The binder covers a patch of a uPAR/Ly6 domain-containing protein from Boreoeutheria, where strands rich in aromatic and aliphatic side chains are bordered by more polar loops. It is a 70-residue minibinder that meets this surface with two helices and the loop between them.

Target sequence: MRGQEQILEKIASKCYFSASTGDELSVDDRHLPEIIQCRTCHIQFPREKCSRGRGLCIAVKEEACTTGKIFKNDGTLWLTFRGCLKNCANVNNIKWSVYLVNFRCCRSHDLCNEDI

Starting binder: QDFDFSFSASFLNKATKRQMIEFISKILKDFKREIEKSASDDDDDERITEKEIEALEALEKLLEEAKKSL

The two are predicted to dock like this:
Amino acid sequence: MRGQEQILEKIASKCYFSASTGDELSVDDRHLPEIIQCRTCHIQFPREKCSRGRGLCIAVKEEACTTGKIFKNDGTLWLTFRGCLKNCANVNNIKWSVYLVNFRCCRSHDLCNEDI
Amino acid sequence: QDFDFSFSASFLNKATKRQMIEFISKILKDFKREIEKSASDDDDDERITEKEIEALEALEKLLEEAKKSL
Repeated sequence: MRGQEQILEKIASKCYFSASTGDELSVDDRHLPEIIQCRTCHIQFPREKCSRGRGLCIAVKEEACTTGKIFKNDGTLWLTFRGCLKNCANVNNIKWSVYLVNFRCCRSHDLCNEDI
Repeated sequence: QDFDFSFSASFLNKATKRQMIEFISKILKDFKREIEKSASDDDDDERITEKEIEALEALEKLLEEAKKSL
């Protein structure tokens, strides 16, 4: 049936889908980048600019821009990291030791991880 | 062996942990490299701070615990 084709066209016209798959993506993803630049930051403390390692990295196939955040057990933000990560996935509230860790991923545009 | 191939949450949790370990490991490597470069320059703006030392130490412990929980 063609109902999924109409849904995919809607997604592809607004989506950051890569053309590397060759399936429904050949339809319209004329603006999704095959490579993107991502913000790097090795260490950023709350309410401060990046402390170390501010720069750029290139996210290629199967990589994405990422922002990781570590929260203390009282819920306050402790550290933020930014960079390029292969097979990046969004994760929330992973408890390790006394910390909670979040990761967010994006591929929508250059430096998309700067605002997450 | 666990007969839980239907446990996609368990599989996702392991992949999630690996993603975090790889990212934190890269951060630590790059952070240490940057500190070594700034120690050789006499630039006060690049001097490591006490809170950066504390962050490095805590991240090493977090990474160590994350590896053990895989």

All structures and binding outcomes here are computed, not measured. Each variant is made from the running best, initially the starting binder, and every substitution is in the binder.

## Variant 1: p.Leu59Lys

Binder Leu59, on the second helix, rests against target Leu79 and Phe81. What happens to binding with p.Leu59Lys?

Prediction: Binding gets weaker. Lysine hydrogen-bonds to the backbone of target His42 but gives up both hydrophobic contacts. That bond probably cannot repay the cost of placing a charge in nonpolar surroundings.

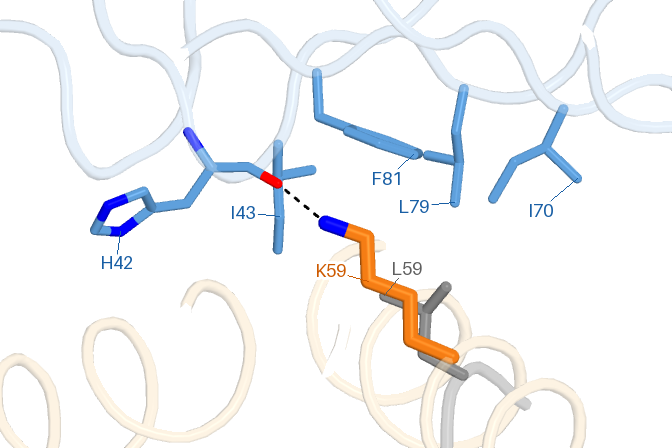
Close-up of p.Leu59Lys, with the old side chain gray, the new one orange, and target residues including His42, Leu79 and Phe81 blue. Dashes in these pictures mark polar contacts in a single prediction; the text follows the consensus of the predictions, so the two can differ.

## Variant 2: p.Gln19Leu + p.Ile24Ala

On the first helix, binder Gln19 touches target Leu85 and Cys88 and hydrogen-bonds to the Ala89 backbone, while binder Ile24 meets target Trp96. Is p.Gln19Leu + p.Ile24Ala good or bad for binding?

Prediction: Bad. Leucine keeps only target Leu85, and alanine hardly reaches Trp96. The lost hydrogen bond, the reduced packing or both could be responsible.

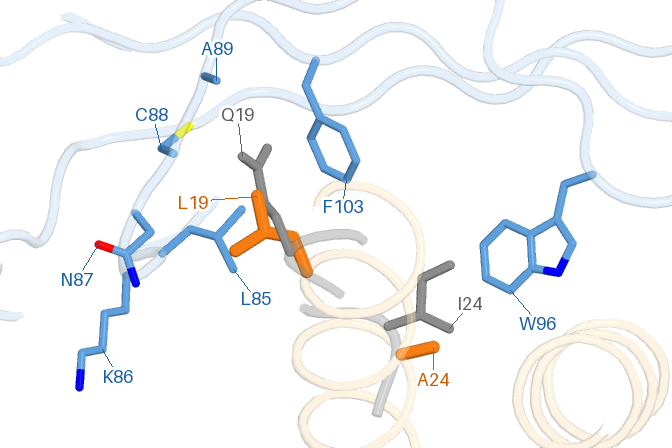
The substitutions p.Gln19Leu + p.Ile24Ala with target Leu85, Cys88, Ala89 and Trp96.

## Variant 3: p.Met20Val

Binder Met20 lies among target Ile94, Trp96, Val101 and Phe103. Does the binder hold on any differently with p.Met20Val?

Prediction: Not really. The shorter valine retains target Trp96 and Phe103, which suggests that covering these two rings is enough here. Methionine stays.

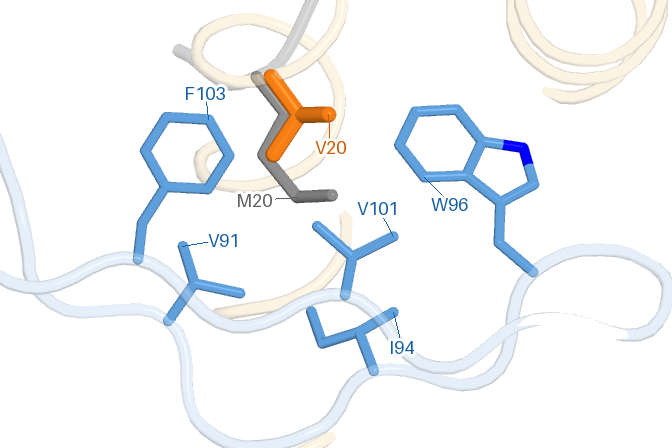
The substitution p.Met20Val with target Ile94, Trp96, Val101 and Phe103.

## Variant 4: p.Phe3Tyr + p.Ile27Gln

Binder Phe3 has no lasting target contact, while binder Ile27 sits against target His42 and Phe81. Is p.Phe3Tyr + p.Ile27Gln a tighter or looser binder than the running best?

Prediction: Far tighter, and both substitutions are carried forward. Tyrosine makes no stable contact either, and glutamine keeps the same partners. Nearby, binder Ile24 gains target Phe81 and Phe103, and binder Phe31 gains target His42, although the second helix loses some contacts. The first helix may be better seated, but neither substitution can be credited alone.

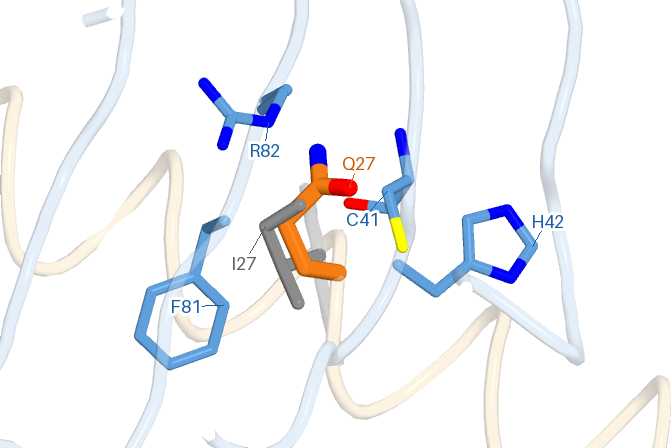
The substitution p.Ile27Gln with target Cys41, His42, Phe81 and Arg82.

## Variant 5: p.Ile24Leu

Binder Ile24 now nestles among target Phe81, Trp96 and Phe103. Can p.Ile24Leu be regarded as beneficial?

Prediction: No, it is detrimental. Leucine reaches the same rings, but contacts shift elsewhere, with binder Phe31 losing target His42 and binder Leu62 losing target Ile70. Its different branching may alter how the helices settle.

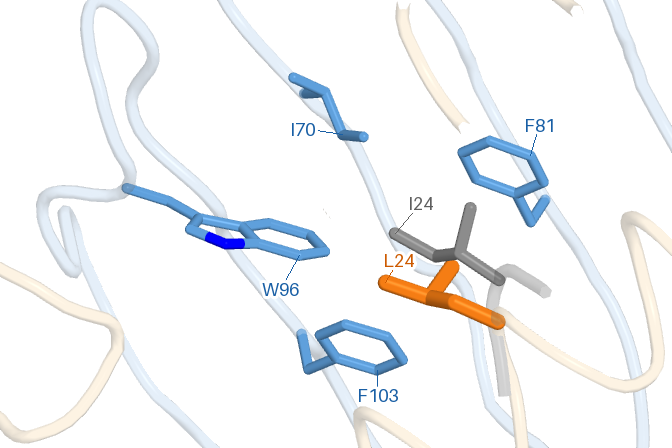
The substitution p.Ile24Leu with target Ile70, Phe81, Trp96 and Phe103.

## Variant 6: p.Ile21Val + p.Gln27Leu

Binder Ile21 touches target Trp96, and binder Gln27 touches target His42 and Phe81. Where does p.Ile21Val + p.Gln27Leu land relative to the running best?

Prediction: On par, so neither is kept. The binder shifts on the surface, valine loses target Trp96, and leucine keeps glutamine's partners. A polar side chain therefore seems not to be essential at position 27.

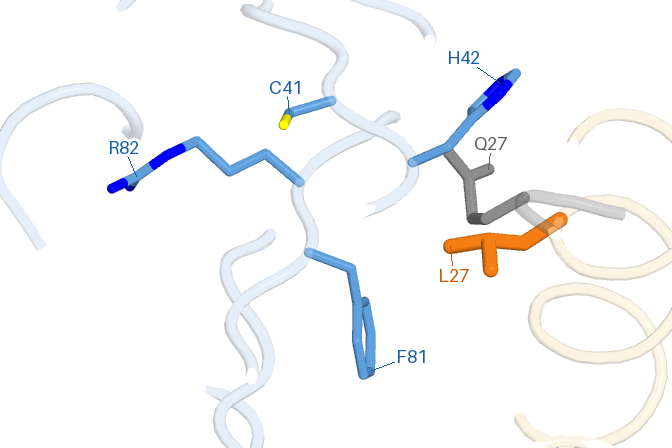
The substitution p.Gln27Leu with target His42 and Phe81.

## Variant 7: p.Ile35Leu + p.Leu59Tyr

Binder Ile35 leans on target Arg52, and binder Leu59 on target Trp78, Leu79 and Phe81. What happens to binding with p.Ile35Leu + p.Leu59Tyr?

Prediction: It weakens. Binder Leu35 still meets target Arg52. Tyrosine keeps target Phe81 and bonds to the His42 backbone, but leaves Trp78 and Leu79. This resembles the trade lysine made, pointing to position 59 without isolating it.

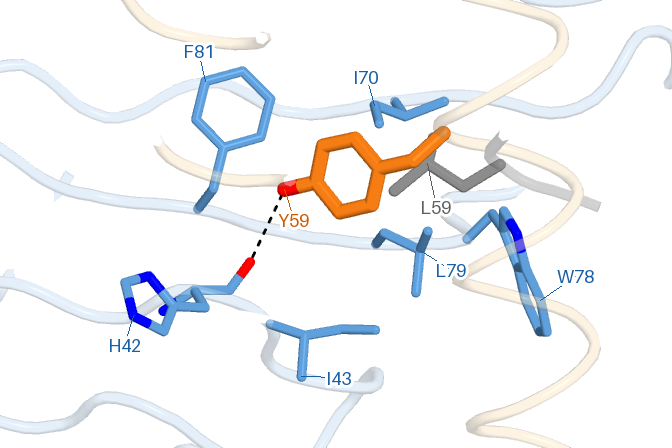
The substitution p.Leu59Tyr with target His42, Trp78, Leu79 and Phe81.

## Variant 8: p.Thr16Leu + p.Ile24Phe

Binder Thr16 only grazes target Val91, while binder Ile24 contacts target Phe81, Trp96 and Phe103. Good or bad for binding: p.Thr16Leu + p.Ile24Phe?

Prediction: Bad. Leucine engages target Val91 and Ile94, and phenylalanine adds target Ile70 and Val101, yet binder Met20, Ile21 and Phe31 all lose contacts. The larger side chains may gain their reach by displacing their neighbours.

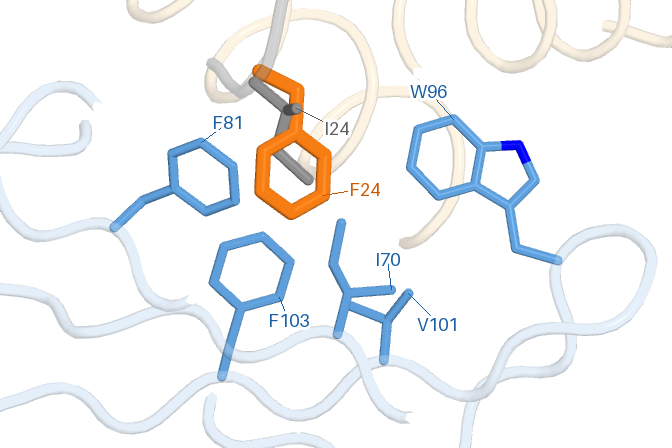
The substitution p.Ile24Phe with target Ile70, Phe81, Trp96, Val101 and Phe103.

## Variant 9: p.Ile48Leu

Binder Ile48, in the connecting loop, just brushes target Arg52. Does p.Ile48Leu change the binder's hold?

Prediction: Not really, and it is not kept. Leucine remains equally peripheral. Binder Arg47 loses its backbone hydrogen bond to target Arg52, and binder Glu52 its salt bridge to that residue, hinting that these links are dispensable.

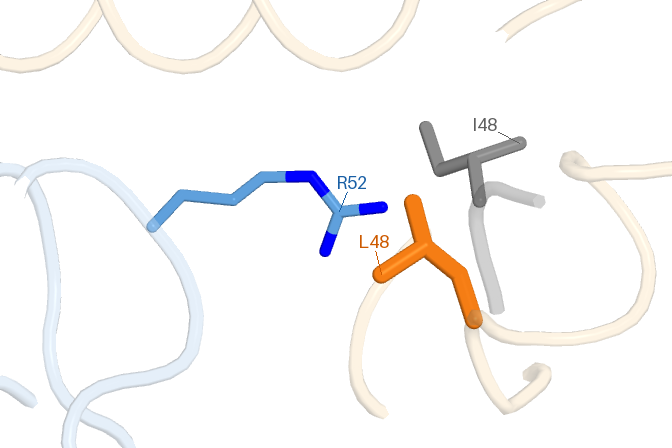
The substitution p.Ile48Leu with target Arg52.

## Variant 10: p.Gln19Arg + p.Glu46Arg

Binder Gln19 now skims target Leu85, Lys86 and Asn87, and the backbone of binder Glu46 hydrogen-bonds to target Arg52. Is p.Gln19Arg + p.Glu46Arg tighter or looser?

Prediction: Neither; affinity roughly matches the running best, which stands. Binder Arg19 bonds to the backbone of target Asn87. Binder Arg46 preserves the link to target Arg52, plausibly because a backbone bond does not require a particular side-chain charge.

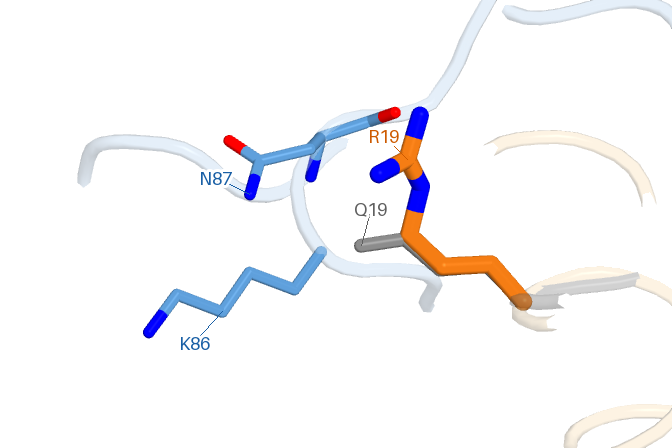
The substitution p.Gln19Arg with target Lys86 and Asn87.

## Variant 11: p.Ile24Leu + p.Asp30Leu

Binder Ile24 fits against target Phe81, Trp96 and Phe103, and binder Asp30 against target His42. Does p.Ile24Leu + p.Asp30Leu benefit engagement of the target?

Prediction: No, it harms it. Binder Leu30 keeps target His42, while binder Leu24 misses target Phe103. Since p.Ile24Leu is unfavorable alone, it is the likelier cause, and the second leucine does not rescue it.

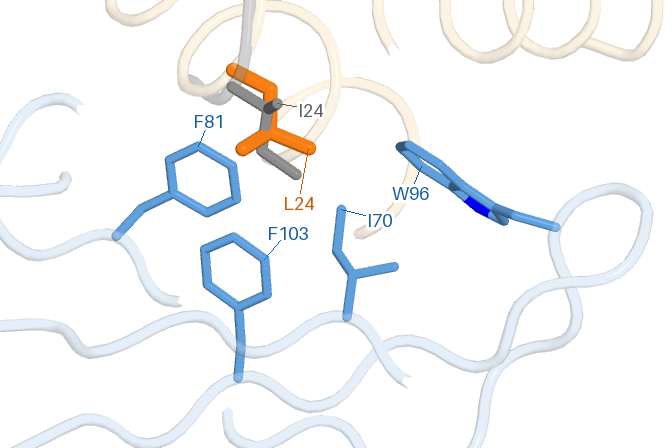
The substitution p.Ile24Leu with target Phe81, Trp96 and Phe103.

## Variant 12: p.Met20Tyr + p.Lys51Glu

Binder Met20 touches target Val91, Ile94, Trp96 and Phe103. Binder Lys51 lies on target Phe45 and forms a salt bridge with target Glu48. Where does p.Met20Tyr + p.Lys51Glu land?

Prediction: Level with the running best, which stays. Glutamate disengages, while tyrosine retains target Val91, Trp96 and Phe103, adds Leu85 and bonds to the Ala89 backbone. Binder Gln27 also gains hydrogen bonds to the target backbone. Gains and losses may cancel, or both positions may be tolerant.

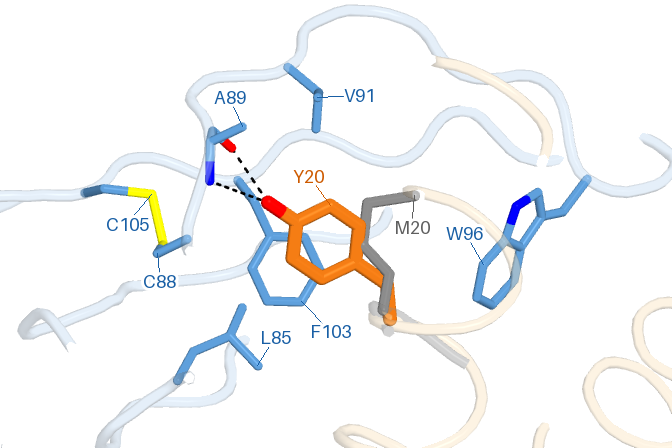
The substitution p.Met20Tyr with target Leu85, Ala89, Val91, Trp96 and Phe103.

## Variant 13: p.Phe23Leu

Binder Phe23 covers target Thr66, Gly83, Leu85 and Phe103. If we swap in p.Phe23Leu, does the binder hold on any differently?

Prediction: Yes, its hold is far weaker. Leucine keeps the other partners but not target Gly83, and binder Ile24 loses target Phe81. Glycine has no side chain, so it probably leaves a shallow hollow that a flat ring fills better than leucine can.

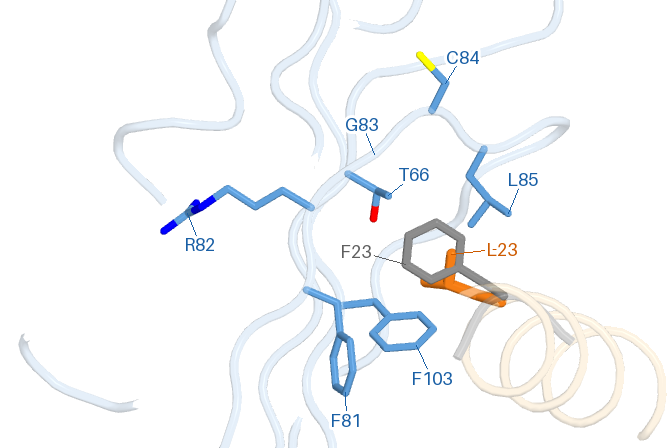
The substitution p.Phe23Leu with target Thr66, Gly83, Leu85 and Phe103.

## Variant 14: p.Gln27His + p.Leu62Tyr

Binder Gln27 adjoins target His42 and Phe81, and binder Leu62 adjoins target Ile70, Trp96 and Tyr99. Does p.Gln27His + p.Leu62Tyr bind more tightly or more loosely?

Prediction: More loosely. Both positions keep their partners, and histidine adds hydrogen bonds to target His42 and the backbones of Cys41 and Arg82. Binder Glu65 loses its bond to target Ser97, but the contacts do not clearly explain the decline.

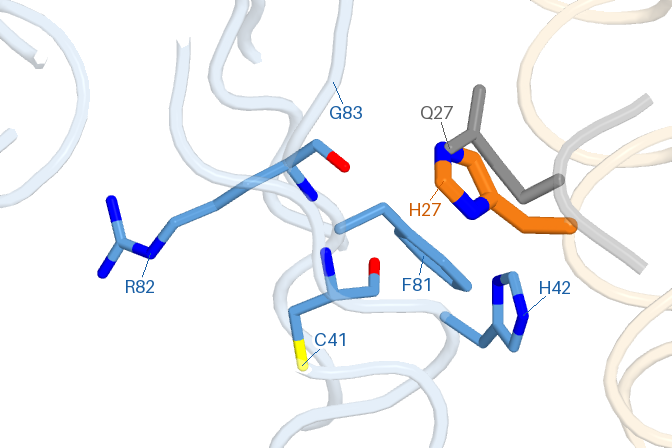
The substitution p.Gln27His with target Cys41, His42, Phe81 and Arg82.

## Variant 15: p.Ala58Glu

Binder Ala58, on the second helix, touches target Trp78. Can p.Ala58Glu be regarded as beneficial?

Prediction: Yes, and it joins the running best. Glutamate keeps target Trp78 and extends to Tyr99, lying against it and forming a hydrogen bond. The likely advantage is a carboxylate that can pair with the tyrosine hydroxyl without costing any existing contact.

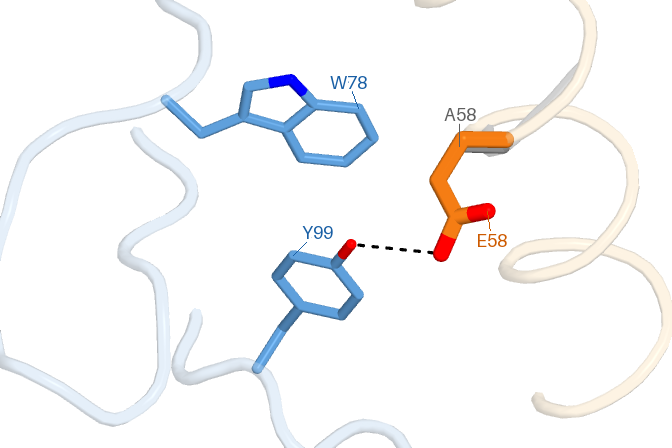
The substitution p.Ala58Glu with target Trp78 and Tyr99.

## Variant 16: p.Glu46Pro

Binder Glu46 hydrogen-bonds through its backbone to target Arg52. What happens to binding if we go with p.Glu46Pro?

Prediction: It is roughly unchanged, and glutamate stays. Proline has no persistent target contact, so this loop hydrogen bond appears to contribute little.

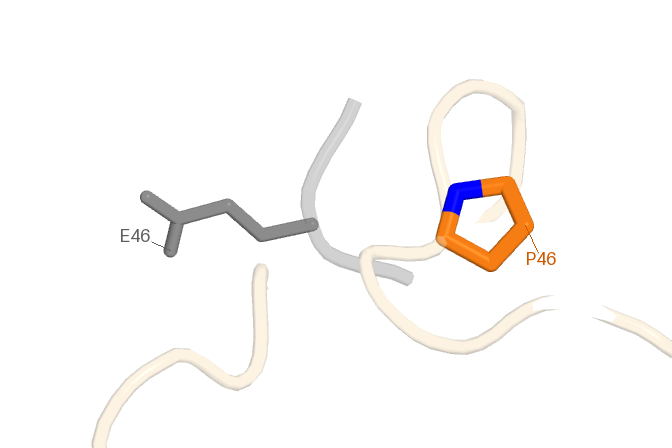
The substitution p.Glu46Pro, with the old binder laid onto the new pose and no target residue close enough to draw.

## Variant 17: p.Gln27Trp

Binder Gln27 rests against target His42 and Phe81. Is p.Gln27Trp good or bad for binding?

Prediction: Very bad. Tryptophan keeps only target His42, and binder Met20, Ile21 and Ile24 lose target Val91, Trp96 and Phe103, respectively. The bulky ring probably props the first helix away from the strands.

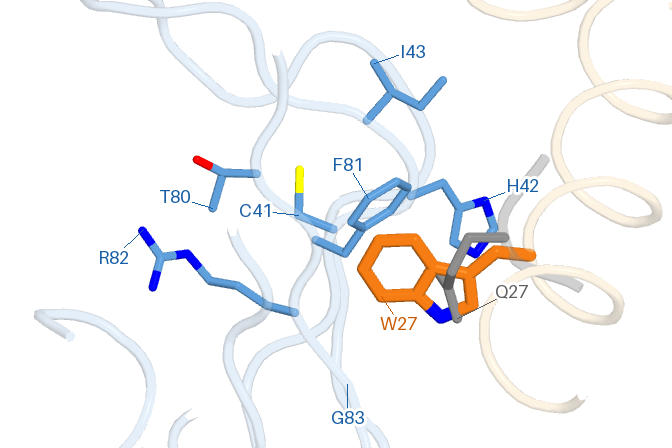
The substitution p.Gln27Trp with target His42, Ile43, Phe81 and Arg82.

## Variant 18: p.Phe5Lys

Binder Phe5, near the amino terminus, has no regular partner on the target. Does p.Phe5Lys alter the binder's hold?

Prediction: Not really, so it is left out. Lysine and binder Phe7 both touch target Ala89 and form backbone hydrogen bonds with target Asn90. Ordering a flexible tail may cost about as much as these contacts return.

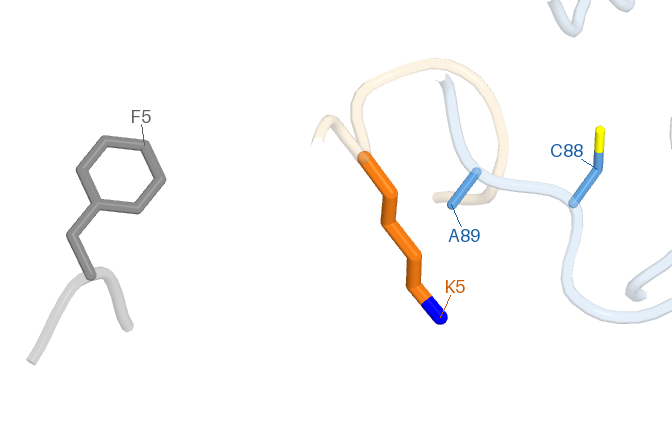
The substitution p.Phe5Lys with target Cys88 and Ala89, the old binder laid onto the new pose.

## Which design comes out on top?

Variant 15, carrying p.Phe3Tyr + p.Ile27Gln + p.Ala58Glu, is the overall best. It is predicted to bind far better than the starting binder, with a confidently modelled interface.

Final binder: QDYDFSFSASFLNKATKRQMIEFISKQLKDFKREIEKSASDDDDDERITEKEIEALEELEKLLEEAKKSL

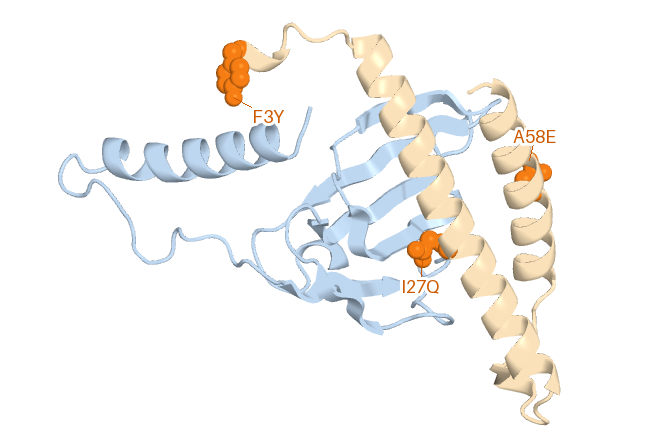
The final complex, with the target pale blue, the binder pale orange and side chains that differ from the start as orange spheres.

## What does this target want from a binder?

The predictions favor a closely fitted hydrophobic core over the target's strands. Binder position 23 prefers a flat aromatic ring over target Gly83, position 24 an isoleucine among target Phe81, Trp96 and Phe103, and position 59 a leucine against target Trp78, Leu79 and Phe81. Beside this core, they favor a medium-sized side chain such as glutamine or leucine at binder position 27, and a glutamate at position 58 that reaches target Tyr99.

Binder position 20 accepts varied side chains that cover target Trp96 and Phe103, and the changes tried in the connecting loop make little predicted difference. The predictions argue against trading the ring at binder position 23 for leucine, reshaping position 24, crowding position 27 with tryptophan, or exchanging hydrophobic packing at position 59 for a hydrogen bond. Added contacts alone are no assurance of better predicted binding, especially when they disturb the existing fit.